# Designing a nanobody against a Porphyromonas pyrophosphokinase

The target was 2-amino-4-hydroxy-6-hydroxymethyldihydropteridine pyrophosphokinase from an unclassified Porphyromonas, possibly just one domain of it.

Target sequence: MTLRANGIHWMVLTIGSNTDAPRHVAYVERALGEHFSVCKATQPVQTAPIDFPYASADFTNIVLVAKTTLSQNEVYTILKQLETDCGRTPQSRQIHPELVPMDLDLIVWDGEVCKPRDLTRPYVQSGLAALGVEITDEH

Starting nanobody, numbered sequentially along the chain: DVQLQASGGGSVQAGGSLRLSCVASQNLSSFLAVGWYRQVPGSQRERVALISFFGIIYAGSVEGRFTISRDNAKNSIYLQMNNLKPEDSAVYYCRALKDTYYWGQGTQVTVSS

Here is the predicted structure of the unmutated complex.
Amino acid sequence: MTLRANGIHWMVLTIGSNTDAPRHVAYVERALGEHFSVCKATQPVQTAPIDFPYASADFTNIVLVAKTTLSQNEVYTILKQLETDCGRTPQSRQIHPELVPMDLDLIVWDGEVCKPRDLTRPYVQSGLAALGVEITDEH
Amino acid sequence: DVQLQASGGGSVQAGGSLRLSCVASQNLSSFLAVGWYRQVPGSQRERVALISFFGIIYAGSVEGRFTISRDNAKNSIYLQMNNLKPEDSAVYYCRALKDTYYWGQGTQVTVSS
């Protein structure tokens, strides 16, 4: 498989946080803009926990569309680092599973779905619609 | 509920051309991406060409020979296949991405040497 769009990849990312969300979201949004070309992002929305087996606060969620010249693996590495920066580690997951300071997900990469269940979530679909994500017009 | 109807397959000699068409049951603007994939028996489907809001992507093996295009008024996407080679022989599928993948029925392309 070869990508030919000038070495530029497009992707759909999601941000989720139920712990100190204003601070963690602000940090991550800035960091994402430093690593990637963020084209569109929703306003933060509050959602009830989805597929989450713990009693917890509501999540703050954002849907983003971004471009990058980095590889998919490099993107995953960056996302994992940003989650860790916000305090999400294997240890925190074990000790405080109900606290999610940061959850960053790559949902779609160059038109291929990375997270099928996440893509179907109402806030993701509503977010993509709000961003006006649509195929460009051609004759 | 998204339905896709692909057509235009057939048999052709190497060096020849074919044009595939795919009609969607929804406006193309409702999709994150639309494109063409192909499959030979015993292999996984591979991406041939894709249109998204950030542009068009081609597989390296078809670049310069194949052109994907669309007609929003007809809810249709097309694959113009020029300078066809035997290795292009496959079942071709159109696909749309929205909340999940939606696939059309396959259309056979056979290129004889």
């Amino acid at each position: 498989m070869t990508l030919r769009a000038n070495g530029i990849h497009w992707m759909v990312l999601t941000i989720g946080s139920n712990t100190d969300a204003p601070r963690h979201v602000a940090y991550v949004e800035r960091a994402l803009g430093e690593h990637f070309s963020v084209c569109k992002a929703t306003q933060p929305v509050q959602t009830a926990p989805i597929d989450f087996p713990y009693a917890s606060a509501d999540f703050t969620n954002i849907v983003l569309v971004a471009k990058t010249t980095l590889s998919q693996n490099e993107v995953y590495t960056i996302l994992k680092q940003l989650e860790t920066d916000c305090g999400r580690t294997p240890q925190s997951r074990q000790i405080h599973p109900e606290l999610v300071p940061m959850d960053l997900d790559l949902i779609v990469w160059d038109g291929e779905v990375c997270k099928p269940r996440d893509l179907t979530r109402p806030y993701v679909q509503s977010g993509l619609a709000a961003l006006g994500v649509e195929i460009t017009d051609e004759h | 509920d998204v339905q896709l109807q692909a057509s235009g397959g057939g048999s052709v000699q190497a060096g020849g051309s074919l044009r595939l068409s795919c009609v969607a049951s929804q406006n193309l603007s409702s999709f994150l991406a639309v494109g063409w994939y192909r499959q030979v028996p015993g292999s996984q489907r591979e991406r041939v060409a894709l249109i998204s809001f950030f542009g068009i992507i081609y597989a390296g093996s078809v670049e310069g020979r194949f052109t994907i295009s669309r007609d929003n008024a007809k809810n249709s996407i097309y694959l113009q296949m020029n300078n066809l080679k035997p290795e292009d022989s496959a079942v071709y599928y159109c696909r749309a991405l929205k909340d999940t993948y939606y696939w059309g029925q396959g259309t056979q392309v056979t290129v004889s040497s």

Every structure and outcome here came from computational prediction, and no binding was measured.

## CDR2 and CDR3 at the target's loops

Round 1 changed the nanobody's leucine 97 to methionine, and predicted binding became much worse. Leu97, in CDR3, had rested against the target's Gly111 and Val113, but the mutant could not be placed reliably. Methionine is also hydrophobic, so leucine's compact, branched shape may have been what mattered.

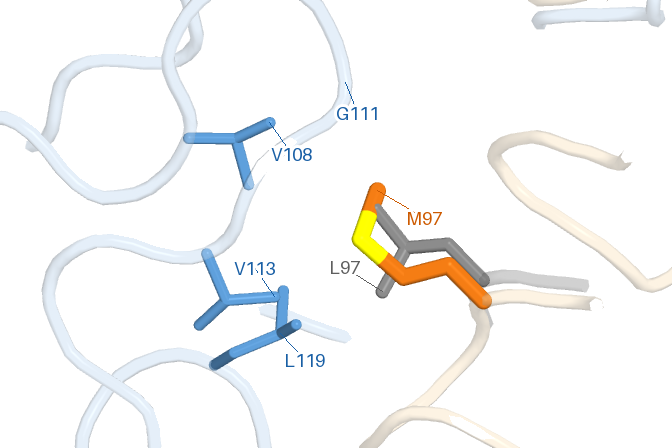
Leucine 97 to methionine near target Gly111 and Val113, with the old side chain gray, the new one orange and target residues blue. Dashes in these pictures mark polar contacts in a single prediction; the text counts only contacts that most of the models share.

Round 2 paired serine 52 to leucine with phenylalanine 53 to lysine and produced a far poorer predicted binder. In CDR2, Ser52 had hydrogen-bonded to target Trp10, while Phe53 lay against target Trp10, Val65, Val133 and Glu134. No convincing complex remained. Losing a hydroxyl or putting a charge on a mostly oily patch could each have been responsible.

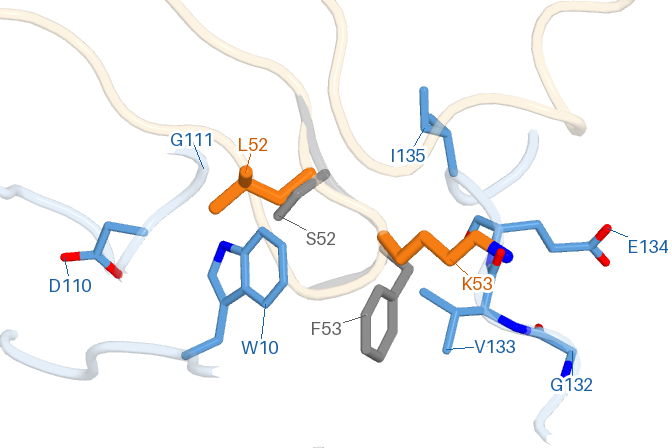
Serine 52 to leucine and phenylalanine 53 to lysine, overlaid on the earlier pose near target Trp10 and Val133.

In round 3, isoleucine 56 to tyrosine left predicted binding about the same. This CDR2 position went from grazing target Ala5 and Glu138 to grazing Ala5 and Asp137, so the ring apparently found little to hold. The starting design remained the running best.

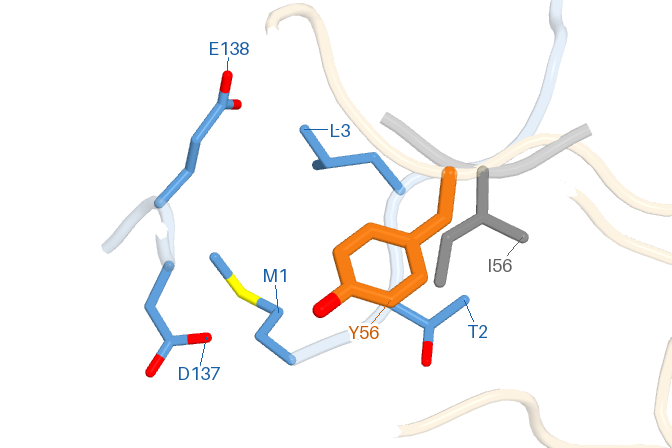
Isoleucine 56 to tyrosine near target Asp137 and Glu138.

Round 4 tried leucine 97 to glycine, which was expected to hurt badly. Glycine left no side chain to cover target Gly111 and Val113, and the nanobody's placement became uncertain. Together with methionine, this suggested a need for both bulk and the proper shape.

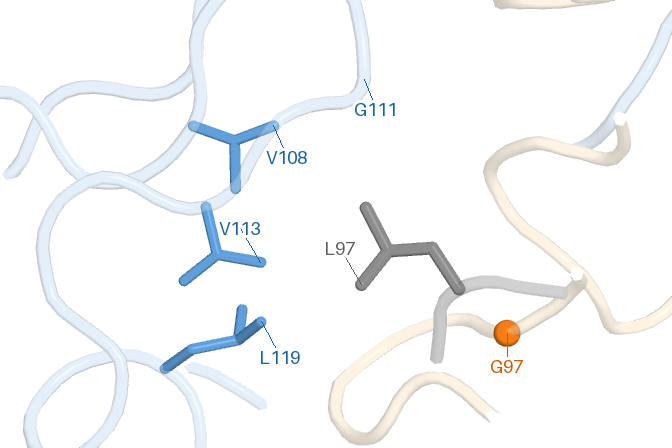
Leucine 97 to glycine, overlaid on the earlier pose near target Gly111 and Val113.

With leucine 50 to phenylalanine and alanine 59 to tryptophan, round 5 was predicted to bind much worse. In CDR2, Leu50 had only brushed target Asp110 and Gly111, and Ala59 had no consistent partner. The mutant had no dependable binding position. Either large ring might have caused crowding, though those sparse contacts did not settle it.

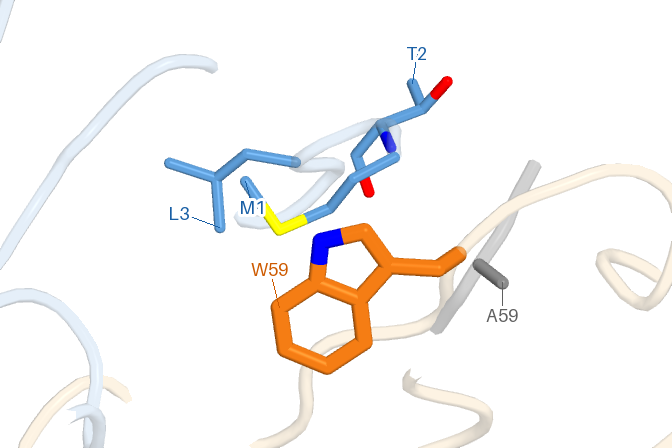
Alanine 59 to tryptophan, overlaid on the earlier pose near target Met1, Thr2 and Leu3.

Round 6, lysine 98 to phenylalanine, also gave a far poorer predicted binder. Lys98 in CDR3 had only skimmed target Leu119 and Gln125, yet the model could no longer settle on a complex. The contacts did not explain so large an effect.

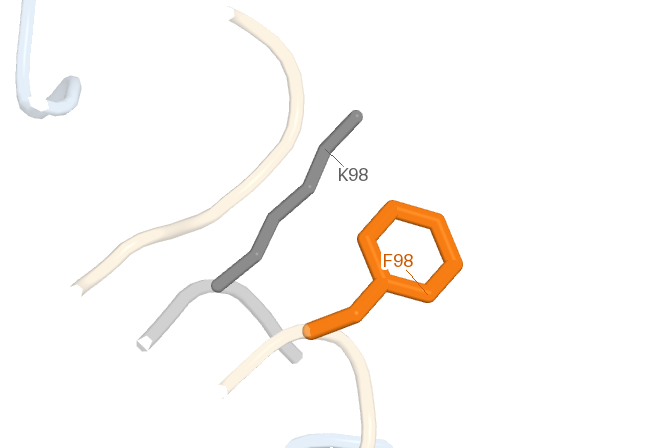
Lysine 98 to phenylalanine, with no target residue close enough to be drawn.

## CDR1, CDR2 and the surface around target Ile135

Round 7 combined phenylalanine 31 to isoleucine with phenylalanine 53 to tryptophan, and the pair was expected to help. In CDR1, Phe31 had only grazed target residues 133 to 135, whereas Ile31 nestled against Ile135 and formed a backbone-to-backbone hydrogen bond with it. Trp53 kept target Val133 and Glu134 but traded Trp10 and Val65 for the strand residues Val12 and Val108, which offered hydrophobic surface for its broader ring.

The nanobody's Ser30 also gained a backbone hydrogen bond to target Glu134, and its Ile51 reached target His139. Neither mutation could be credited alone, and both entered the running best.

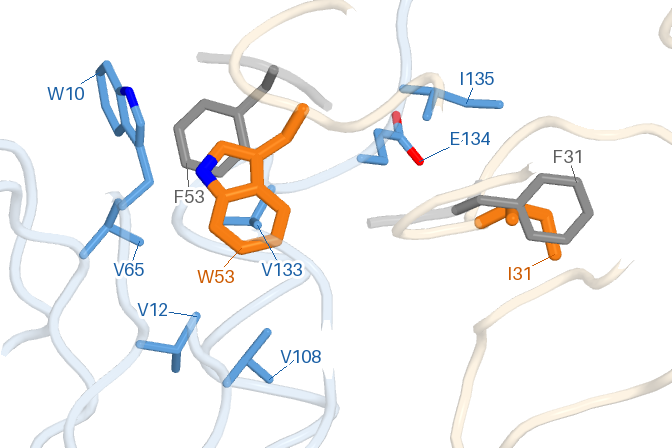
Phenylalanine 31 to isoleucine and phenylalanine 53 to tryptophan among target Val12, Val108, Val133 and Ile135.

Changing isoleucine 31 to glutamate in round 8 was expected to hurt severely. Ile31's close fit with target Ile135 gave way to an uncertain complex. Glutamate could in principle make the same backbone bond, so the likely problem was a negative charge beside hydrophobic Ile135 and the target's acidic Glu134.

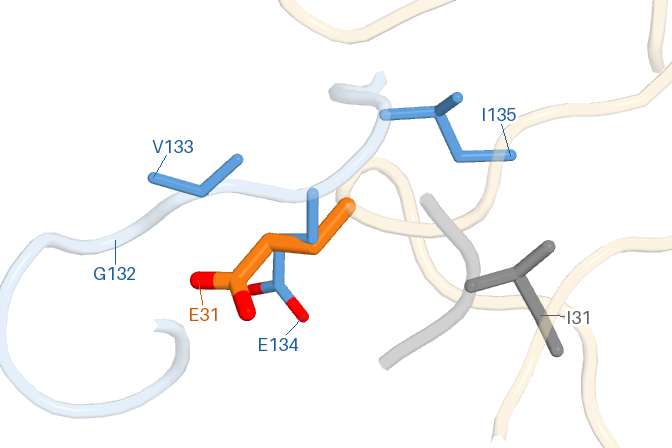
Isoleucine 31 to glutamate, overlaid on the earlier pose near target Glu134 and Ile135.

## Around target residues 110 to 113, and CDR2's aromatics

Round 9 took tyrosine 101 to phenylalanine, and the design was predicted to bind far worse. Tyr101 in CDR3 had leaned on target Val113 and hydrogen-bonded to both its backbone and Glu112. Without the hydroxyl, no reliable complex emerged. Since the ring was retained, the polar bonding was probably the important loss.

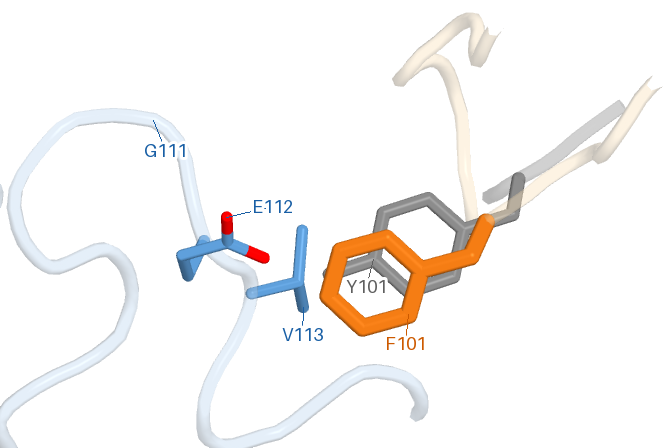
Tyrosine 101 to phenylalanine beside target Gly111, Glu112 and Val113.

Phenylalanine 54 to valine and leucine 97 to phenylalanine made round 10 a much poorer predicted binder. In the running best, CDR2's Phe54 covered target Trp10 and Asp110, and Leu97 met target Val113. The mutant could not be positioned with confidence. Shrinking one side chain may have left a gap, or enlarging the other may have caused a clash.

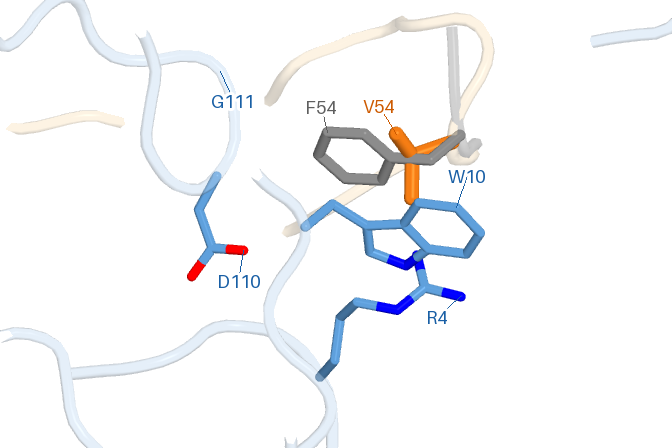
Phenylalanine 54 to valine, overlaid on the earlier pose near target Trp10 and Asp110.

Round 11 joined tryptophan 53 to tyrosine with phenylalanine 54 to valine, and predicted binding fell sharply. Trp53 had spanned target Val12, Val108, Val133 and Glu134, with Phe54 alongside on target Trp10. Both became smaller and the placement became unreliable, plausibly because less hydrophobic surface was covered. Their separate effects remained unknown.

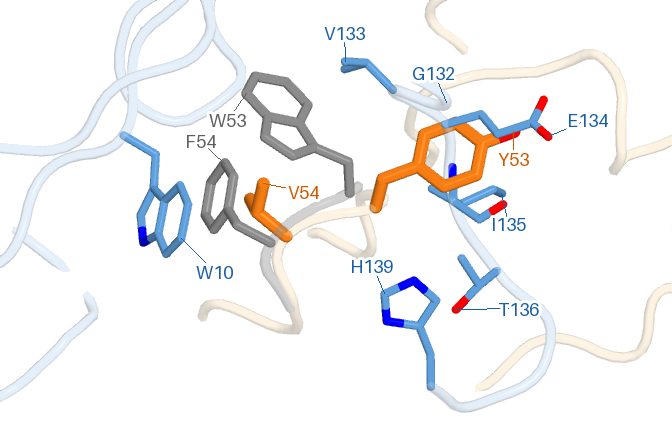
Tryptophan 53 to tyrosine and phenylalanine 54 to valine, overlaid on the earlier pose near target Trp10, Val133 and Glu134.

In round 12, tyrosine 58 to valine plus tyrosine 101 to phenylalanine was predicted to bind much worse. CDR2's Tyr58 had only brushed target Leu3, while Tyr101 had bonded to target Glu112 and Val113. Again no dependable complex formed. The mutation at 101 had done this alone, so little was learned about 58.

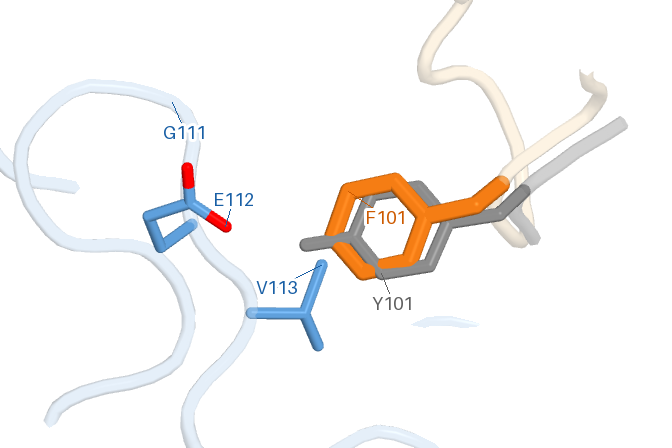
Tyrosine 101 to phenylalanine next to target Glu112 and Val113.

## CDR2 by the target's termini, and CDR3 by its helices

Round 13, isoleucine 57 to tyrosine, yielded a poorer predicted binder. This CDR2 position moved from target Arg4 to Leu3. The nanobody's Trp53 gained target Val65 but lost Val12 and Val108, and its framework Arg70 gained a hydrogen bond to the backbone of target Ile135. The larger ring may have nudged the loop into a less favorable fit.

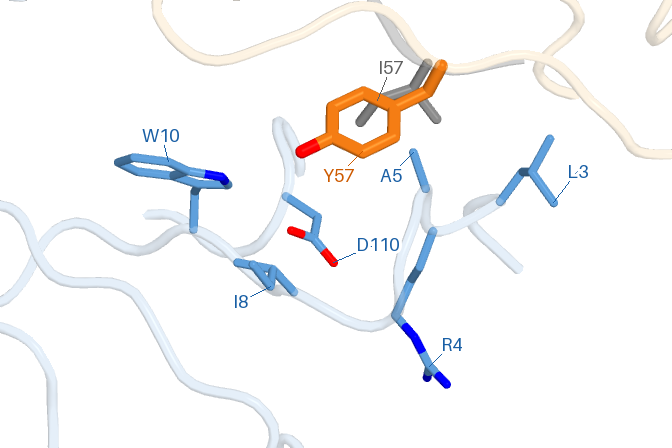
Isoleucine 57 to tyrosine near target Leu3 and Arg4.

Round 14 brought isoleucine 56 to tyrosine together with aspartate 99 to leucine, a combination expected to hurt greatly. Ile56 had by then settled against target His139, and CDR3's Asp99 touched the target's helical Gln125. The mutant found no clear placement. Tyr56 had been neutral earlier, but in different surroundings, so the loss could not be pinned on Leu99.

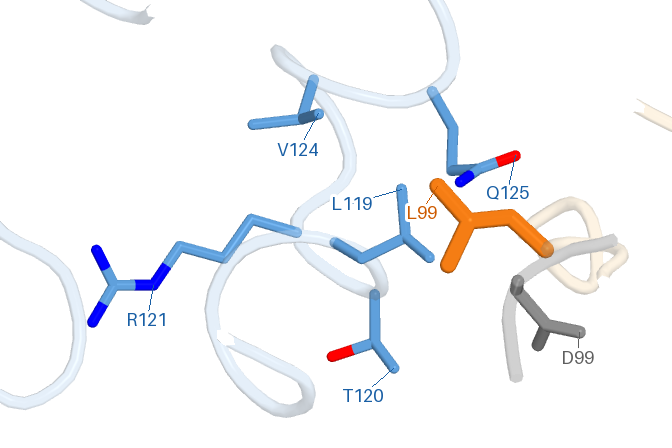
Aspartate 99 to leucine, overlaid on the earlier pose near target Leu119, Thr120 and Gln125.

Glycine 55 to proline, in round 15, gave a better predicted binder. Gly55 had scarcely reached target His139, whereas Pro55 sat against target Trp10. Proline's ring suits an aromatic face, and its rigidity may have steadied CDR2.

The nanobody's Ser52 gained a backbone-to-backbone hydrogen bond with target Thr136, and its Arg70 bonded to the backbone of target Ile135. Its Trp53 picked up target Val65 while releasing Val108 and Glu134. Pro55 joined the running best.

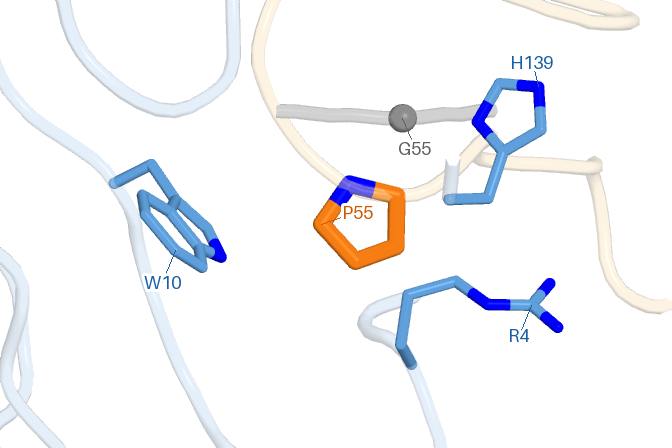
Glycine 55 to proline near target Trp10 and His139.

Round 16 changed tryptophan 53 to valine and aspartate 99 to glycine, and was predicted to bind far worse. Trp53 had bridged target Val12, Val65 and Val133, while Asp99 only skimmed the target's helical surface around Leu119 and Gln125. With both trimmed, the complex was uncertain. The contacts pointed toward position 53 without isolating it.

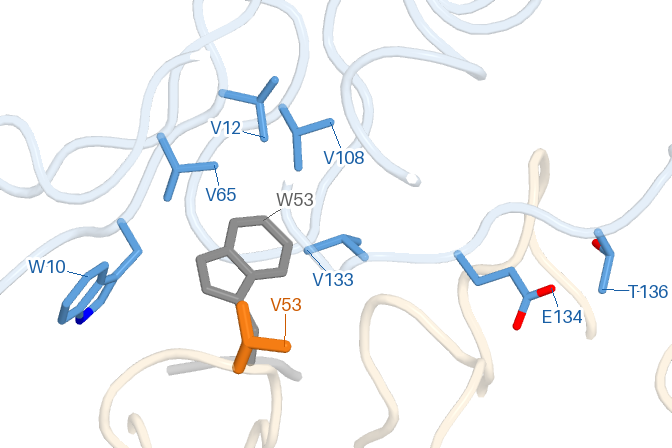
Tryptophan 53 to valine among target Val12, Val65 and Val133.

Round 17 tested tryptophan 53 to valine alone, which was still expected to hurt badly. Val53 kept target Val133 but no longer reached Val12 or Val65. The nanobody's Ser52 lost its bond to target Thr136, and its Ile51 slipped off target Ile135. New contacts, including the nanobody's Phe54 with target Val65, did not compensate. Valine was probably too small for this patch.

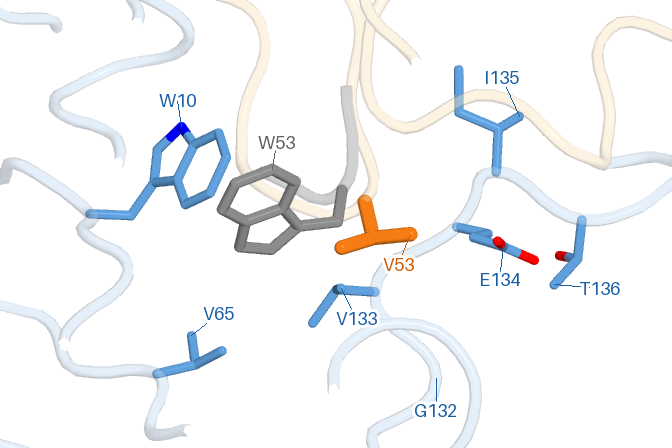
Tryptophan 53 to valine near target Val65, Val133 and Thr136.

In round 18, lysine 98 to arginine made a much poorer predicted binder despite preserving the charge. Both side chains only grazed target Leu119 and Gln125. Farther away, the nanobody's Ile56 lost target His139, and its Arg70 lost a salt bridge to target Asp137. As with phenylalanine here, the local contacts offered no explanation.

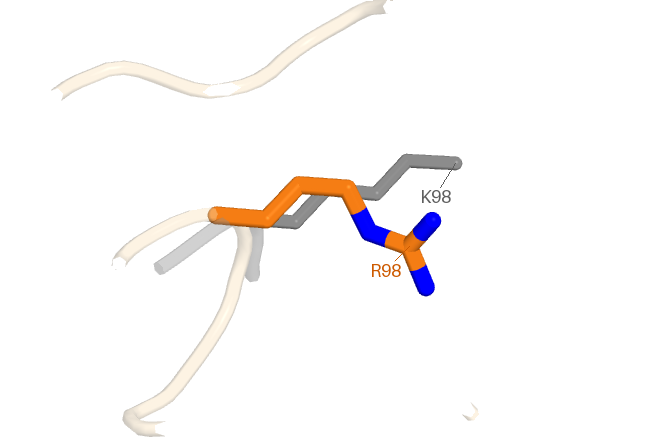
Lysine 98 to arginine, with no target residue near enough to appear.

## What this target wants from a binder

The overall best came from round 15 and carried Ile31, Trp53 and Pro55. It had a confidently modelled interface and was predicted to bind far better than the starting nanobody.

Final sequence: DVQLQASGGGSVQAGGSLRLSCVASQNLSSILAVGWYRQVPGSQRERVALISWFPIIYAGSVEGRFTISRDNAKNSIYLQMNNLKPEDSAVYYCRALKDTYYWGQGTQVTVSS

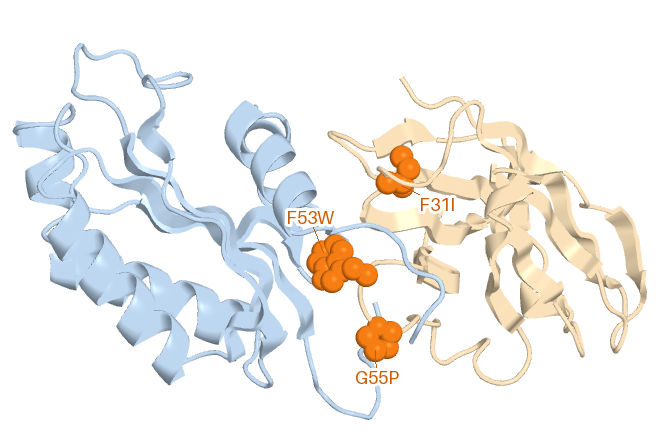
The final complex, with the target pale blue, the binder pale orange and side chains that differ from the start as orange spheres.

The predictions favored hydrophobic coverage of the target's strands and C-terminal loop. That meant a large aromatic at nanobody position 53 against target Val12, Val65 and Val133, isoleucine at 31 against target Ile135, and proline at 55 against target Trp10. The nanobody's Phe54 also covered that tryptophan, though it was never mutated alone.

At the target's loop from 110 to 113, the predictions favored nanobody Leu97 for shape and Tyr101 for hydrogen bonding. The nanobody's Tyr37, Arg47 and Arg95 also engaged target Glu112, and its Arg70 paired with target Asp137, but none of these was varied.

The predictions argued against a negative charge at nanobody position 31, a small side chain at 53, tyrosine at 57, methionine or glycine at 97, and losing the hydroxyl at 101. They also favored keeping the nanobody's Lys98, whose slight contact with the target did not make it safe to replace.